The target is a GAF domain-containing protein from Peptostreptococcus.

Target sequence: MFDIKIFDGLSTEEKYASMVMAIRGLVDTDDSVVSKLANASALINAIVGRMNWCGFYLDNGKQLELGPFQGMPACTKINYESGVCGKSFSIKKTLRVDNVHNFEGHIACDAASNSELVIPIIKDGVCKGVLDMDSAEFSRFGELEEKYIGECVKIIEAHVF

Starting nanobody, numbered sequentially along the chain: QVQLQESGGGLVQAGGSLRLSCAASGNSISNYYVGWYRQAPGKERELVASIFAQGFPGYADSVKGRFTISRDNAKNTVYLQMNSLKPEDTAVYYCAAQEETGDTIRYGGEETYDYWGQGTQVTVSS

Folding the sequences together gives this model.
């Protein structure tokens, strides 16, 4: 059983560094993709905090489709190039959006979201999907989040896909 | 260093069309995210359309289906084709560019753009 209390008393950067170490244990297993991503989204959501949504959209060959996540129900399908997720997928770059209301084509699946971080999952030059994170705070995601959550995505790329 | 110059604005009747150009000089903008903004009198500046270095245009809801953004890297220019113009489109139009360096693109509002043009007036009469 994973116990979040092992992070009590750590600074934010120490928590994020420990998150990177812990996620390897969740995904370097013989479990299914669904199980690995379910636990990955749960860990990232619990450690990073102050997010209202944390989950995956996966390429199904025609569009992005909702994968495992934490939060309220969301859009089940996102066209390539649509919204922050679709654009991140298509350009193969992380999109860090300080205010989603200033991003044209934002998909308003959760009206409470004000900032968003989307990181593409790339294996052998092929984008498999994205990790999408939303917060009700503006500018919730900074360089620290980008760095350490990015490292989690690299581990996911290596052990899930 | 990049300098941006908008052109193509003017007075047009409602229902008409204009094509705005954002010509860059000094350096190539082929690796830049480019946004078109507009500011009507007494209103906040708003994003109208954008295009990544890789293409993939985006549009504000108020102009979707009427405006088309495109880029021509050989001419170092980004265009905004504005069709079916309405009096509500009357504004000063600005282009802005942000370099796509590294693996992350930050959208922090107007402050994240590296360069802005001087603006071109578009006036749509009834």
């Amino acid at each position: 059983m994973f116990d979040i209390k092992i992070f009590d008393g750590l600074s934010t950067e120490e928590k994020y560094a420990s998150m990177v170490m812990a996620i390897r244990g969740l995904v370097d297993t013989d479990d299914s993709v669904v199980s690995k991503l379910a636990n990955a989204s749960a860990l990232i959501n619990a450690i990073v905090g102050r997010m209202n949504w944390c989950g995956f959209y996966l390429d199904n060959g025609k569009q992005l489709e909702l994968g495992p996540f934490q939060g309220m129900p969301a859009c089940t399908k996102i066209n390539y190039e649509s919204g922050v997720c679709g654009k991140s997928f298509s350009i193969k770059k992380t999109l860090r959006v300080d205010n989603v209301h200033n991003f044209e084509g934002h998909i308003a699946c959760d009206a409470a979201s004000n900032s968003e971080l989307v990181i593409p999952i790339i294996k052998d030059g092929v984008c498999k999907g994205v990790l999408d994170m939303d917060s009700a705070e503006f500018s919730r995601f900074g360089e620290l989040e980008e760095k350490y959550i990015g490292e989690c995505v690299k581990i996911i790329e290596a052990h899930v896909f | 260093q990049v300098q941006l110059q908008e052109s193509g604005g003017g007075l047009v009747q409602a229902g008409g069309s204009l094509r705005l150009s954002c010509a860059a000089s000094g350096n190539s903008i082929s690796n830049y995210y480019v946004g078109w903004y507009r500011q009507a009198p007494g209103k906040e500046r708003e994003l109208v359309a954008s295009i990544f270095a890789q293409g993939f245009p985006g549009y504000a809801d108020s102009v979707k289906g009427r405006f088309t953004i495109s880029r021509d890297n050989a001419k170092n220019t980004v265009y905004l084709q504005m069709n079916s113009l309405k009096p509500e489109d009357t504004a000063v139009y600005y282009c802005a560019a942000q370099e796509e360096t590294g693996d992350t693109i930050r959208y922090g509002g107007e402050e994240t753009y590296d360069y802005w043009g001087q603006g071109t007036q578009v006036t749509v009469s009834s």

All structures and effects here come from comparing computed models of the interface, not from measurement.

Round 1 changes the binder's Y to M at position 33 in CDR1 and S to H at 50 in CDR2. This variant is predicted to bind about as tightly as the starting sequence, which remains the working design until something improves on it. Both original residues hydrogen-bond to target E104 and neither replacement keeps a steady contact, so those bonds appear dispensable.

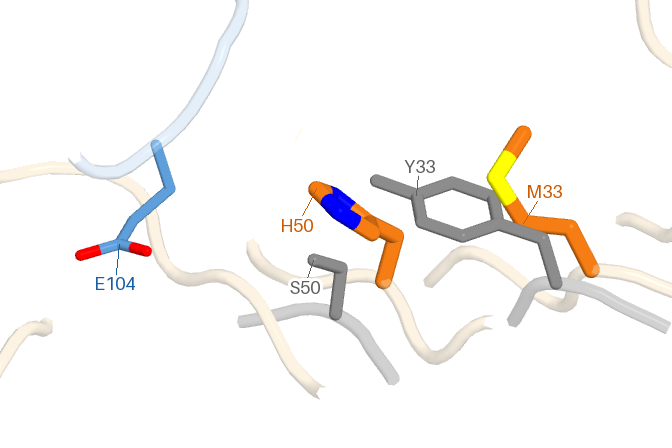
Y to M at 33 and S to H at 50 near target E104, with old side chains gray, new ones orange and target residues blue. Only one of the repeated predictions is pictured each time, with dashes for its possible hydrogen bonds; some don't hold up in repeat predictions, and the text doesn't count them.

For round 2, consider G to I at position 58 in CDR2 and E to H at 100 in CDR3. Predicted affinity is greatly lowered. Binder G58 only grazes target K87 and E104, while binder E100 makes a backbone hydrogen bond to target K93. The variant cannot be placed reliably, so its contacts offer no explanation.

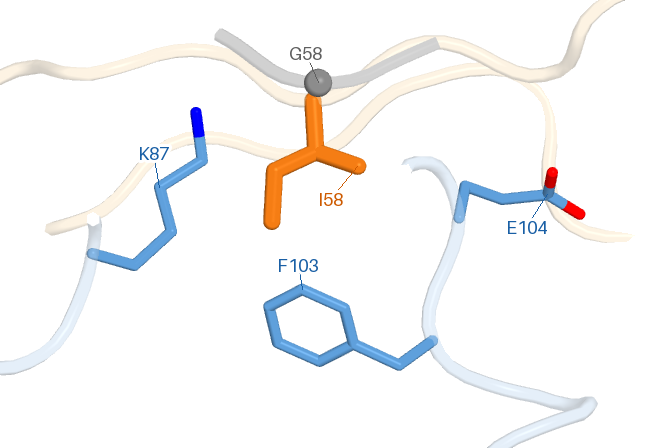
G to I at 58, with target K87, F103 and E104.

The round 3 variant, G to N at position 102 and Y to Q at 107 in CDR3, shows reduced predicted binding. Both positions keep their backbone hydrogen bonds. However, binder Y107 rests against target V97 and F103, whereas glutamine reaches only F103, suggesting that this patch prefers a less polar partner.

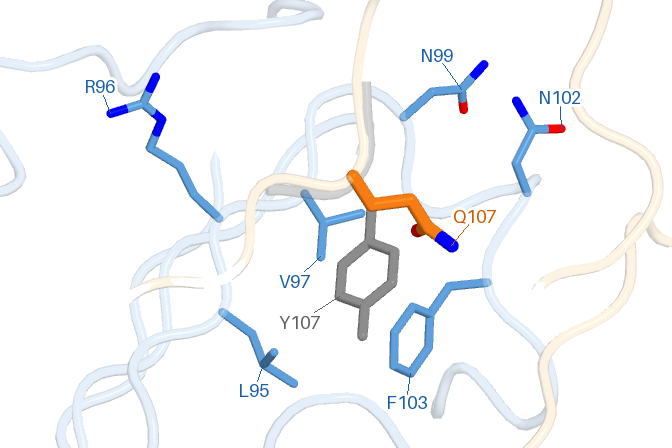
Y to Q at 107, with target R96, V97 and F103.

In round 4, the binder carrying P to V at position 57, G to Q at 58 and R to K at 106 shows a large loss of predicted affinity against the working design. The original CDR2 pair merely brushes target K87, while R106 in CDR3 forms a salt bridge with target D98. Lysine preserves the charge, but without a trustworthy model of the complex the cause stays open.

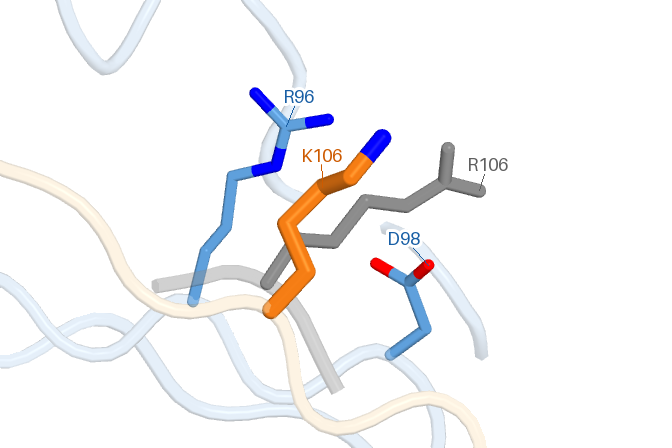
R to K at 106, with target R96 and D98.

In round 5, it would seem that T to Y at position 104, I to V at 105 and T to N at 112 leave predicted affinity far lower. In CDR3, T104 hydrogen-bonds to target E146, I105 lies against target K93 and L95, and T112 has no lasting contact. No dependable arrangement emerges, though the two contacting positions are the likelier causes.

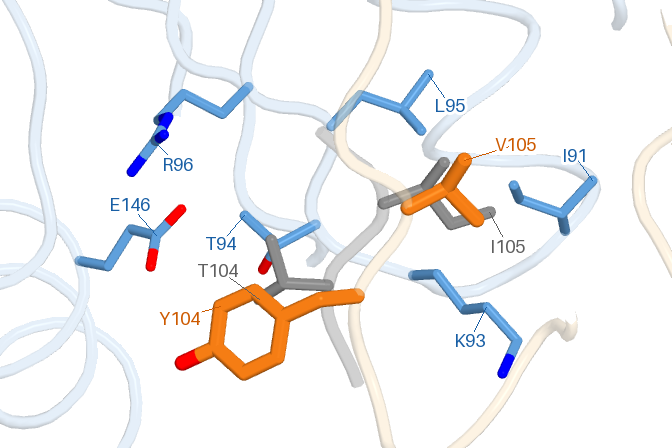
T to Y at 104 and I to V at 105, with target K93, T94, L95 and E146.

Round 6 brings S to A at position 50 and R to L at 106, and is predicted to bind less tightly than the working design. Alanine drops the hydrogen bond to target E104. Leucine still touches target R96 but cannot pair with D98. Since round 1 tolerates losing the E104 bond, the missing salt bridge probably matters more.

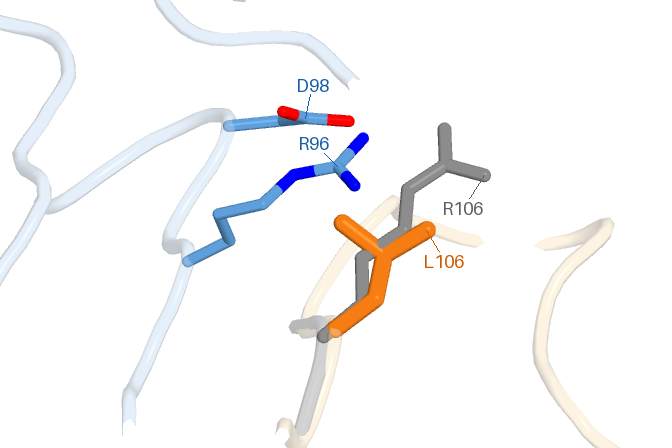
R to L at 106, with target R96 and D98.

For round 7, take F to H at position 52 and R to M at 106. Modelled affinity is sharply lowered. F52 in CDR2 normally sits against target K87, I91 and L95. The variant's placement is uncertain, but a more polar ring and the loss of arginine's charge could both contribute.

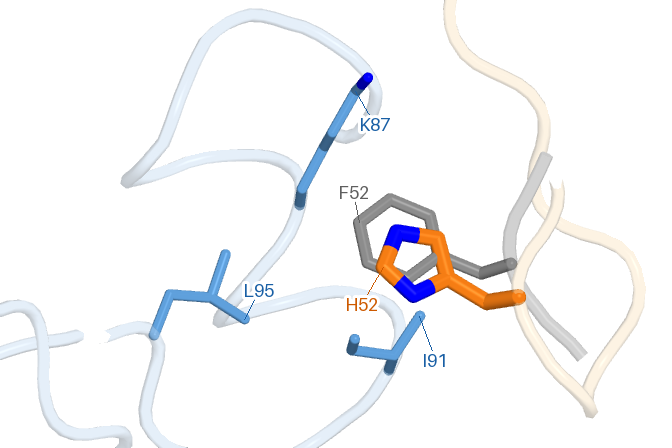
F to H at 52, with target K87, I91 and L95.

The round 8 variant, S to Q at position 50 and F to Y at 56 in CDR2, shows weaker predicted binding. Glutamine touches target E104 without serine's hydrogen bond. Tyrosine keeps phenylalanine's contacts with target E81 and I91 but trades S90 for K87. These small shifts do not clearly explain the loss.

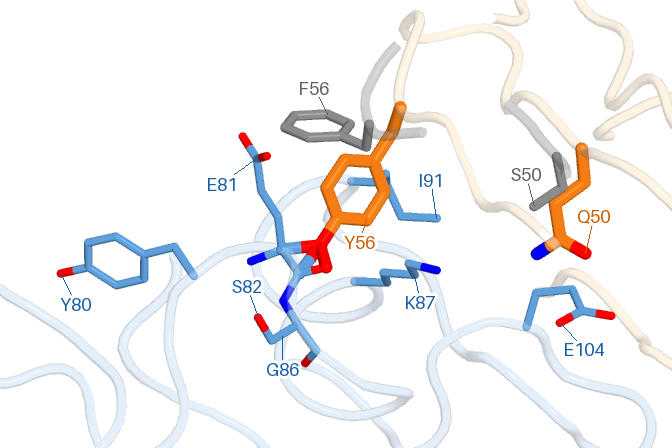
S to Q at 50 and F to Y at 56, with target E81, K87, I91 and E104.

In round 9, the binder carrying F to N at position 52 and Q to D at 54 loses predicted affinity. Asparagine only skims target I91, and aspartate gives up glutamine's contact with that residue. Binder F56 also loses target S90, and binder E100 its backbone bond to target K93. Short polar side chains seem poor cover for this hydrophobic surface.

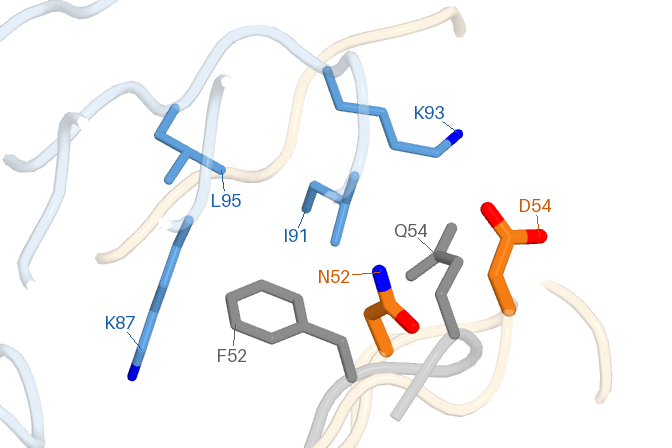
F to N at 52 and Q to D at 54, with target K87, I91 and L95.

In round 10, G to E at position 58 and I to H at 105 appear to leave computed affinity lower. Glutamate gains a salt bridge with target K87. Histidine keeps the backbone bonds and the contact with target L95 but loses K93, and the hydrogen bonds from binder S50 and E100 disappear. A new charge pair apparently does not offset these losses.

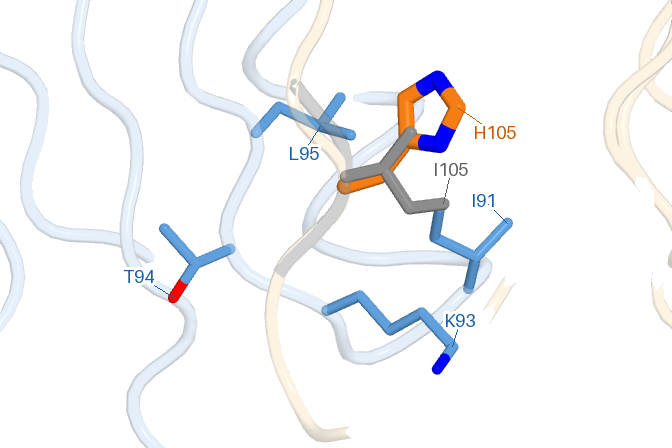
I to H at 105, with target K93, T94 and L95.

Round 11 brings F to L at position 56 and T to N at 104. This variant is predicted to bind more tightly and becomes the working design. Leucine keeps target E81 and I91 and exchanges S90 for K87, while asparagine preserves threonine's contacts with target T94 and E146. Binder E100 loses its backbone bond to target K93. Tyrosine makes the same exchange in round 8, so the contacts alone do not explain the gain.

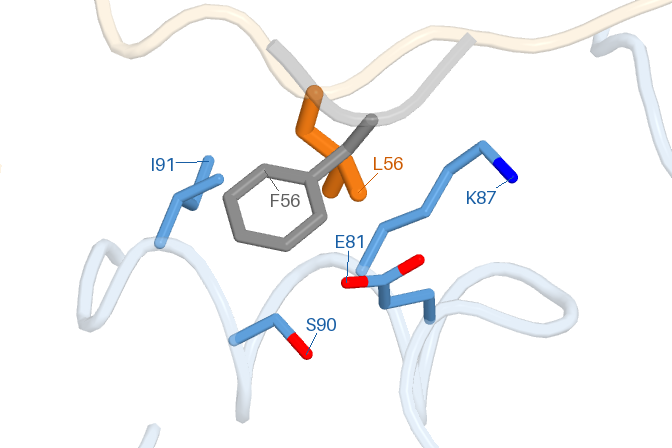
F to L at 56, with target E81, K87, S90 and I91.

For round 12, consider D to I at position 103 and I to S at 105. Relative to the new working design, predicted affinity is greatly lowered. Both CDR3 positions lose their backbone bonds to target T94, and serine lacks isoleucine's packing against target K93 and L95. Binder G102 and N104 lose contacts too, suggesting that the loop partly peels away from the target strand.

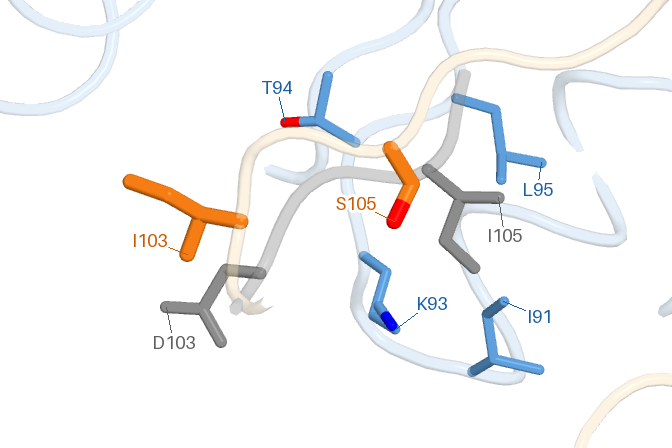
D to I at 103 and I to S at 105, with target K93, T94 and L95.

The round 13 variant, L to N at position 56, I to V at 105 and R to M at 106, shows much weaker predicted binding. It has no reliable docked structure. Added polarity beside target I91, less bulk against L95 and no charge to meet D98 are all plausible causes.

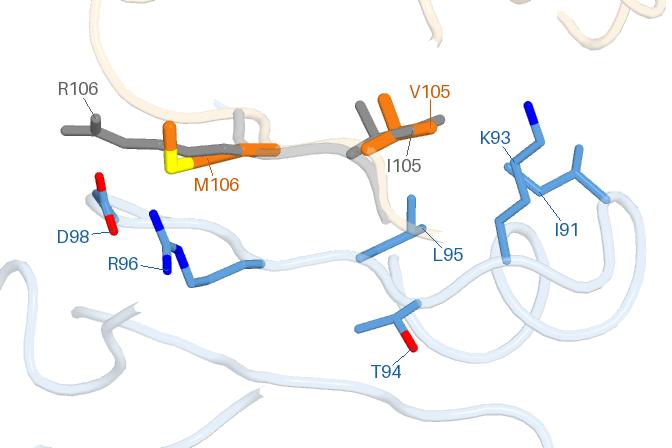
I to V at 105 and R to M at 106, with target K93, L95, R96 and D98.

In round 14, the binder carrying D to N at position 103 and Y to F at 107 shows a large gain in predicted affinity and becomes the working design. Both positions keep their backbone bonds, and phenylalanine adds target L95 to tyrosine's contacts with V97 and F103. Dropping the hydroxyl may suit this nonpolar patch, and dropping a negative charge may help near target E146. The two effects cannot be separated.

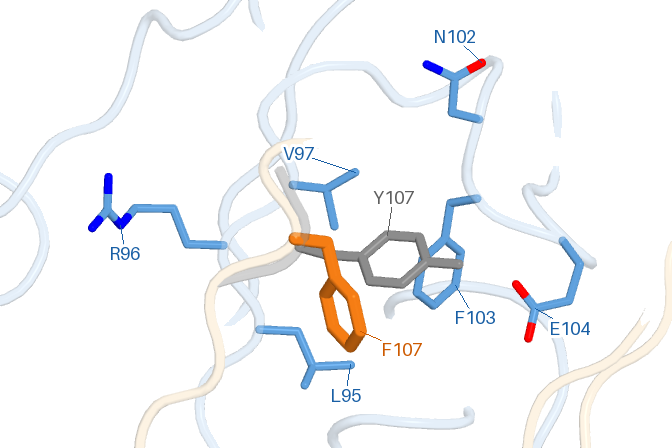
Y to F at 107, with target L95, V97 and F103.

In round 15, it would seem that I to V at position 105 and G to P at 108 leave predicted affinity far lower. Valine retains the backbone bonds and target L95 but no longer reaches K93. Proline presses on target D98, which glycine only grazes, and binder N104 gains a hydrogen bond to target T94. Lost packing or a constrained CDR3 backbone may outweigh those additions.

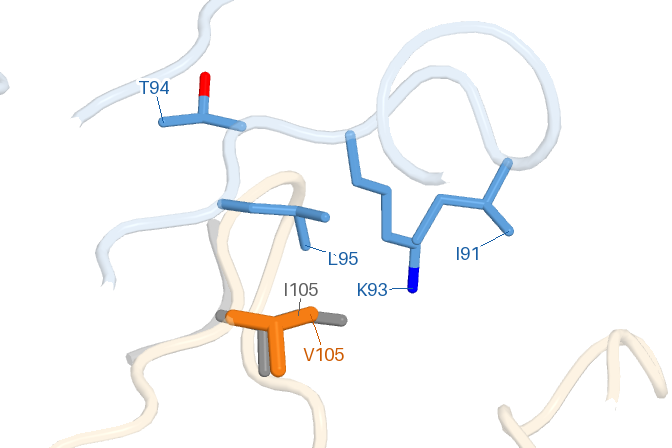
I to V at 105, with target K93, T94 and L95.

Round 16 brings L to A at position 56, T to G at 101 and F to L at 107. This variant is predicted to bind more tightly, and all three mutations are kept. Alanine retains only target E81, while glycine brushes target K93 where threonine has no steady contact. Leucine loses target L95 but holds V97, F103 and the backbone bonds. Binder N104 gains a hydrogen bond to target T94, as it does in round 15, so the contacts leave the improvement largely unexplained.

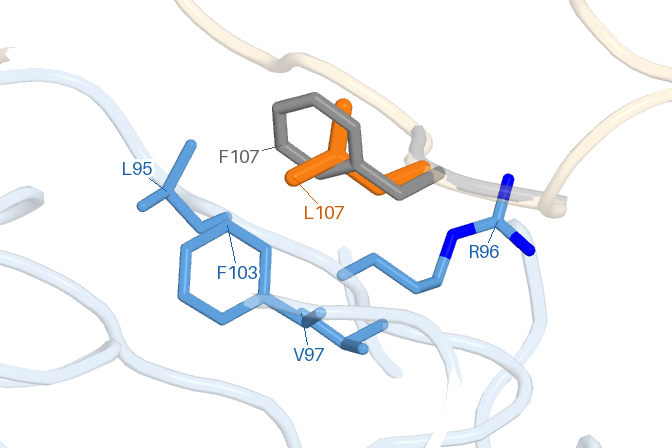
F to L at 107, with target L95, V97 and F103.

The best design combines rounds 11, 14 and 16, carrying A56, G101, N103, N104 and L107. Its interface is confidently modelled, and it is predicted to bind far better than the start.

Final sequence: QVQLQESGGGLVQAGGSLRLSCAASGNSISNYYVGWYRQAPGKERELVASIFAQGAPGYADSVKGRFTISRDNAKNTVYLQMNSLKPEDTAVYYCAAQEEGGNNIRLGGEETYDYWGQGTQVTVSS

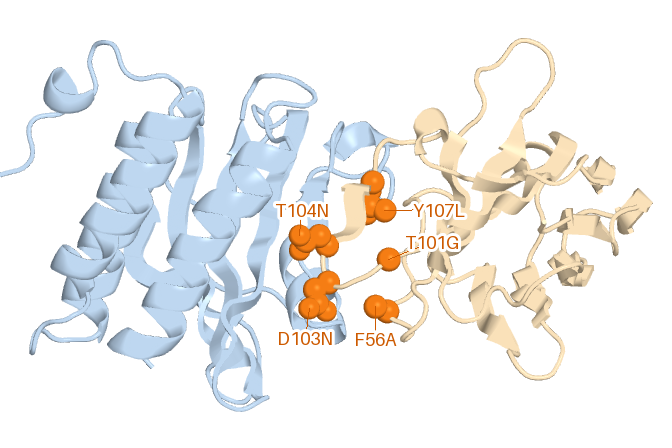
The final complex, with the target pale blue, the binder pale orange and side chains that differ from the start as orange spheres.

The predictions favor a binder whose CDR3 positions 103, 105 and 107 pair backbone to backbone with target T94, R96 and D98. Along that stretch they favor neutral asparagine at 103, a small hydrogen-bonding residue at 104 for target E146, isoleucine at 105 against target K93 and L95, arginine at 106 for target D98, and nonpolar leucine or phenylalanine at 107 against target V97 and F103. In CDR2, they favor phenylalanine at 52 over target K87, I91 and L95, while position 56 can be small.

They disfavor polar replacements at binder positions 52 and 107, smaller or polar residues at 105, replacing R106, and adding a side chain at G58. Because every round combines mutations, each of these preferences is an inference.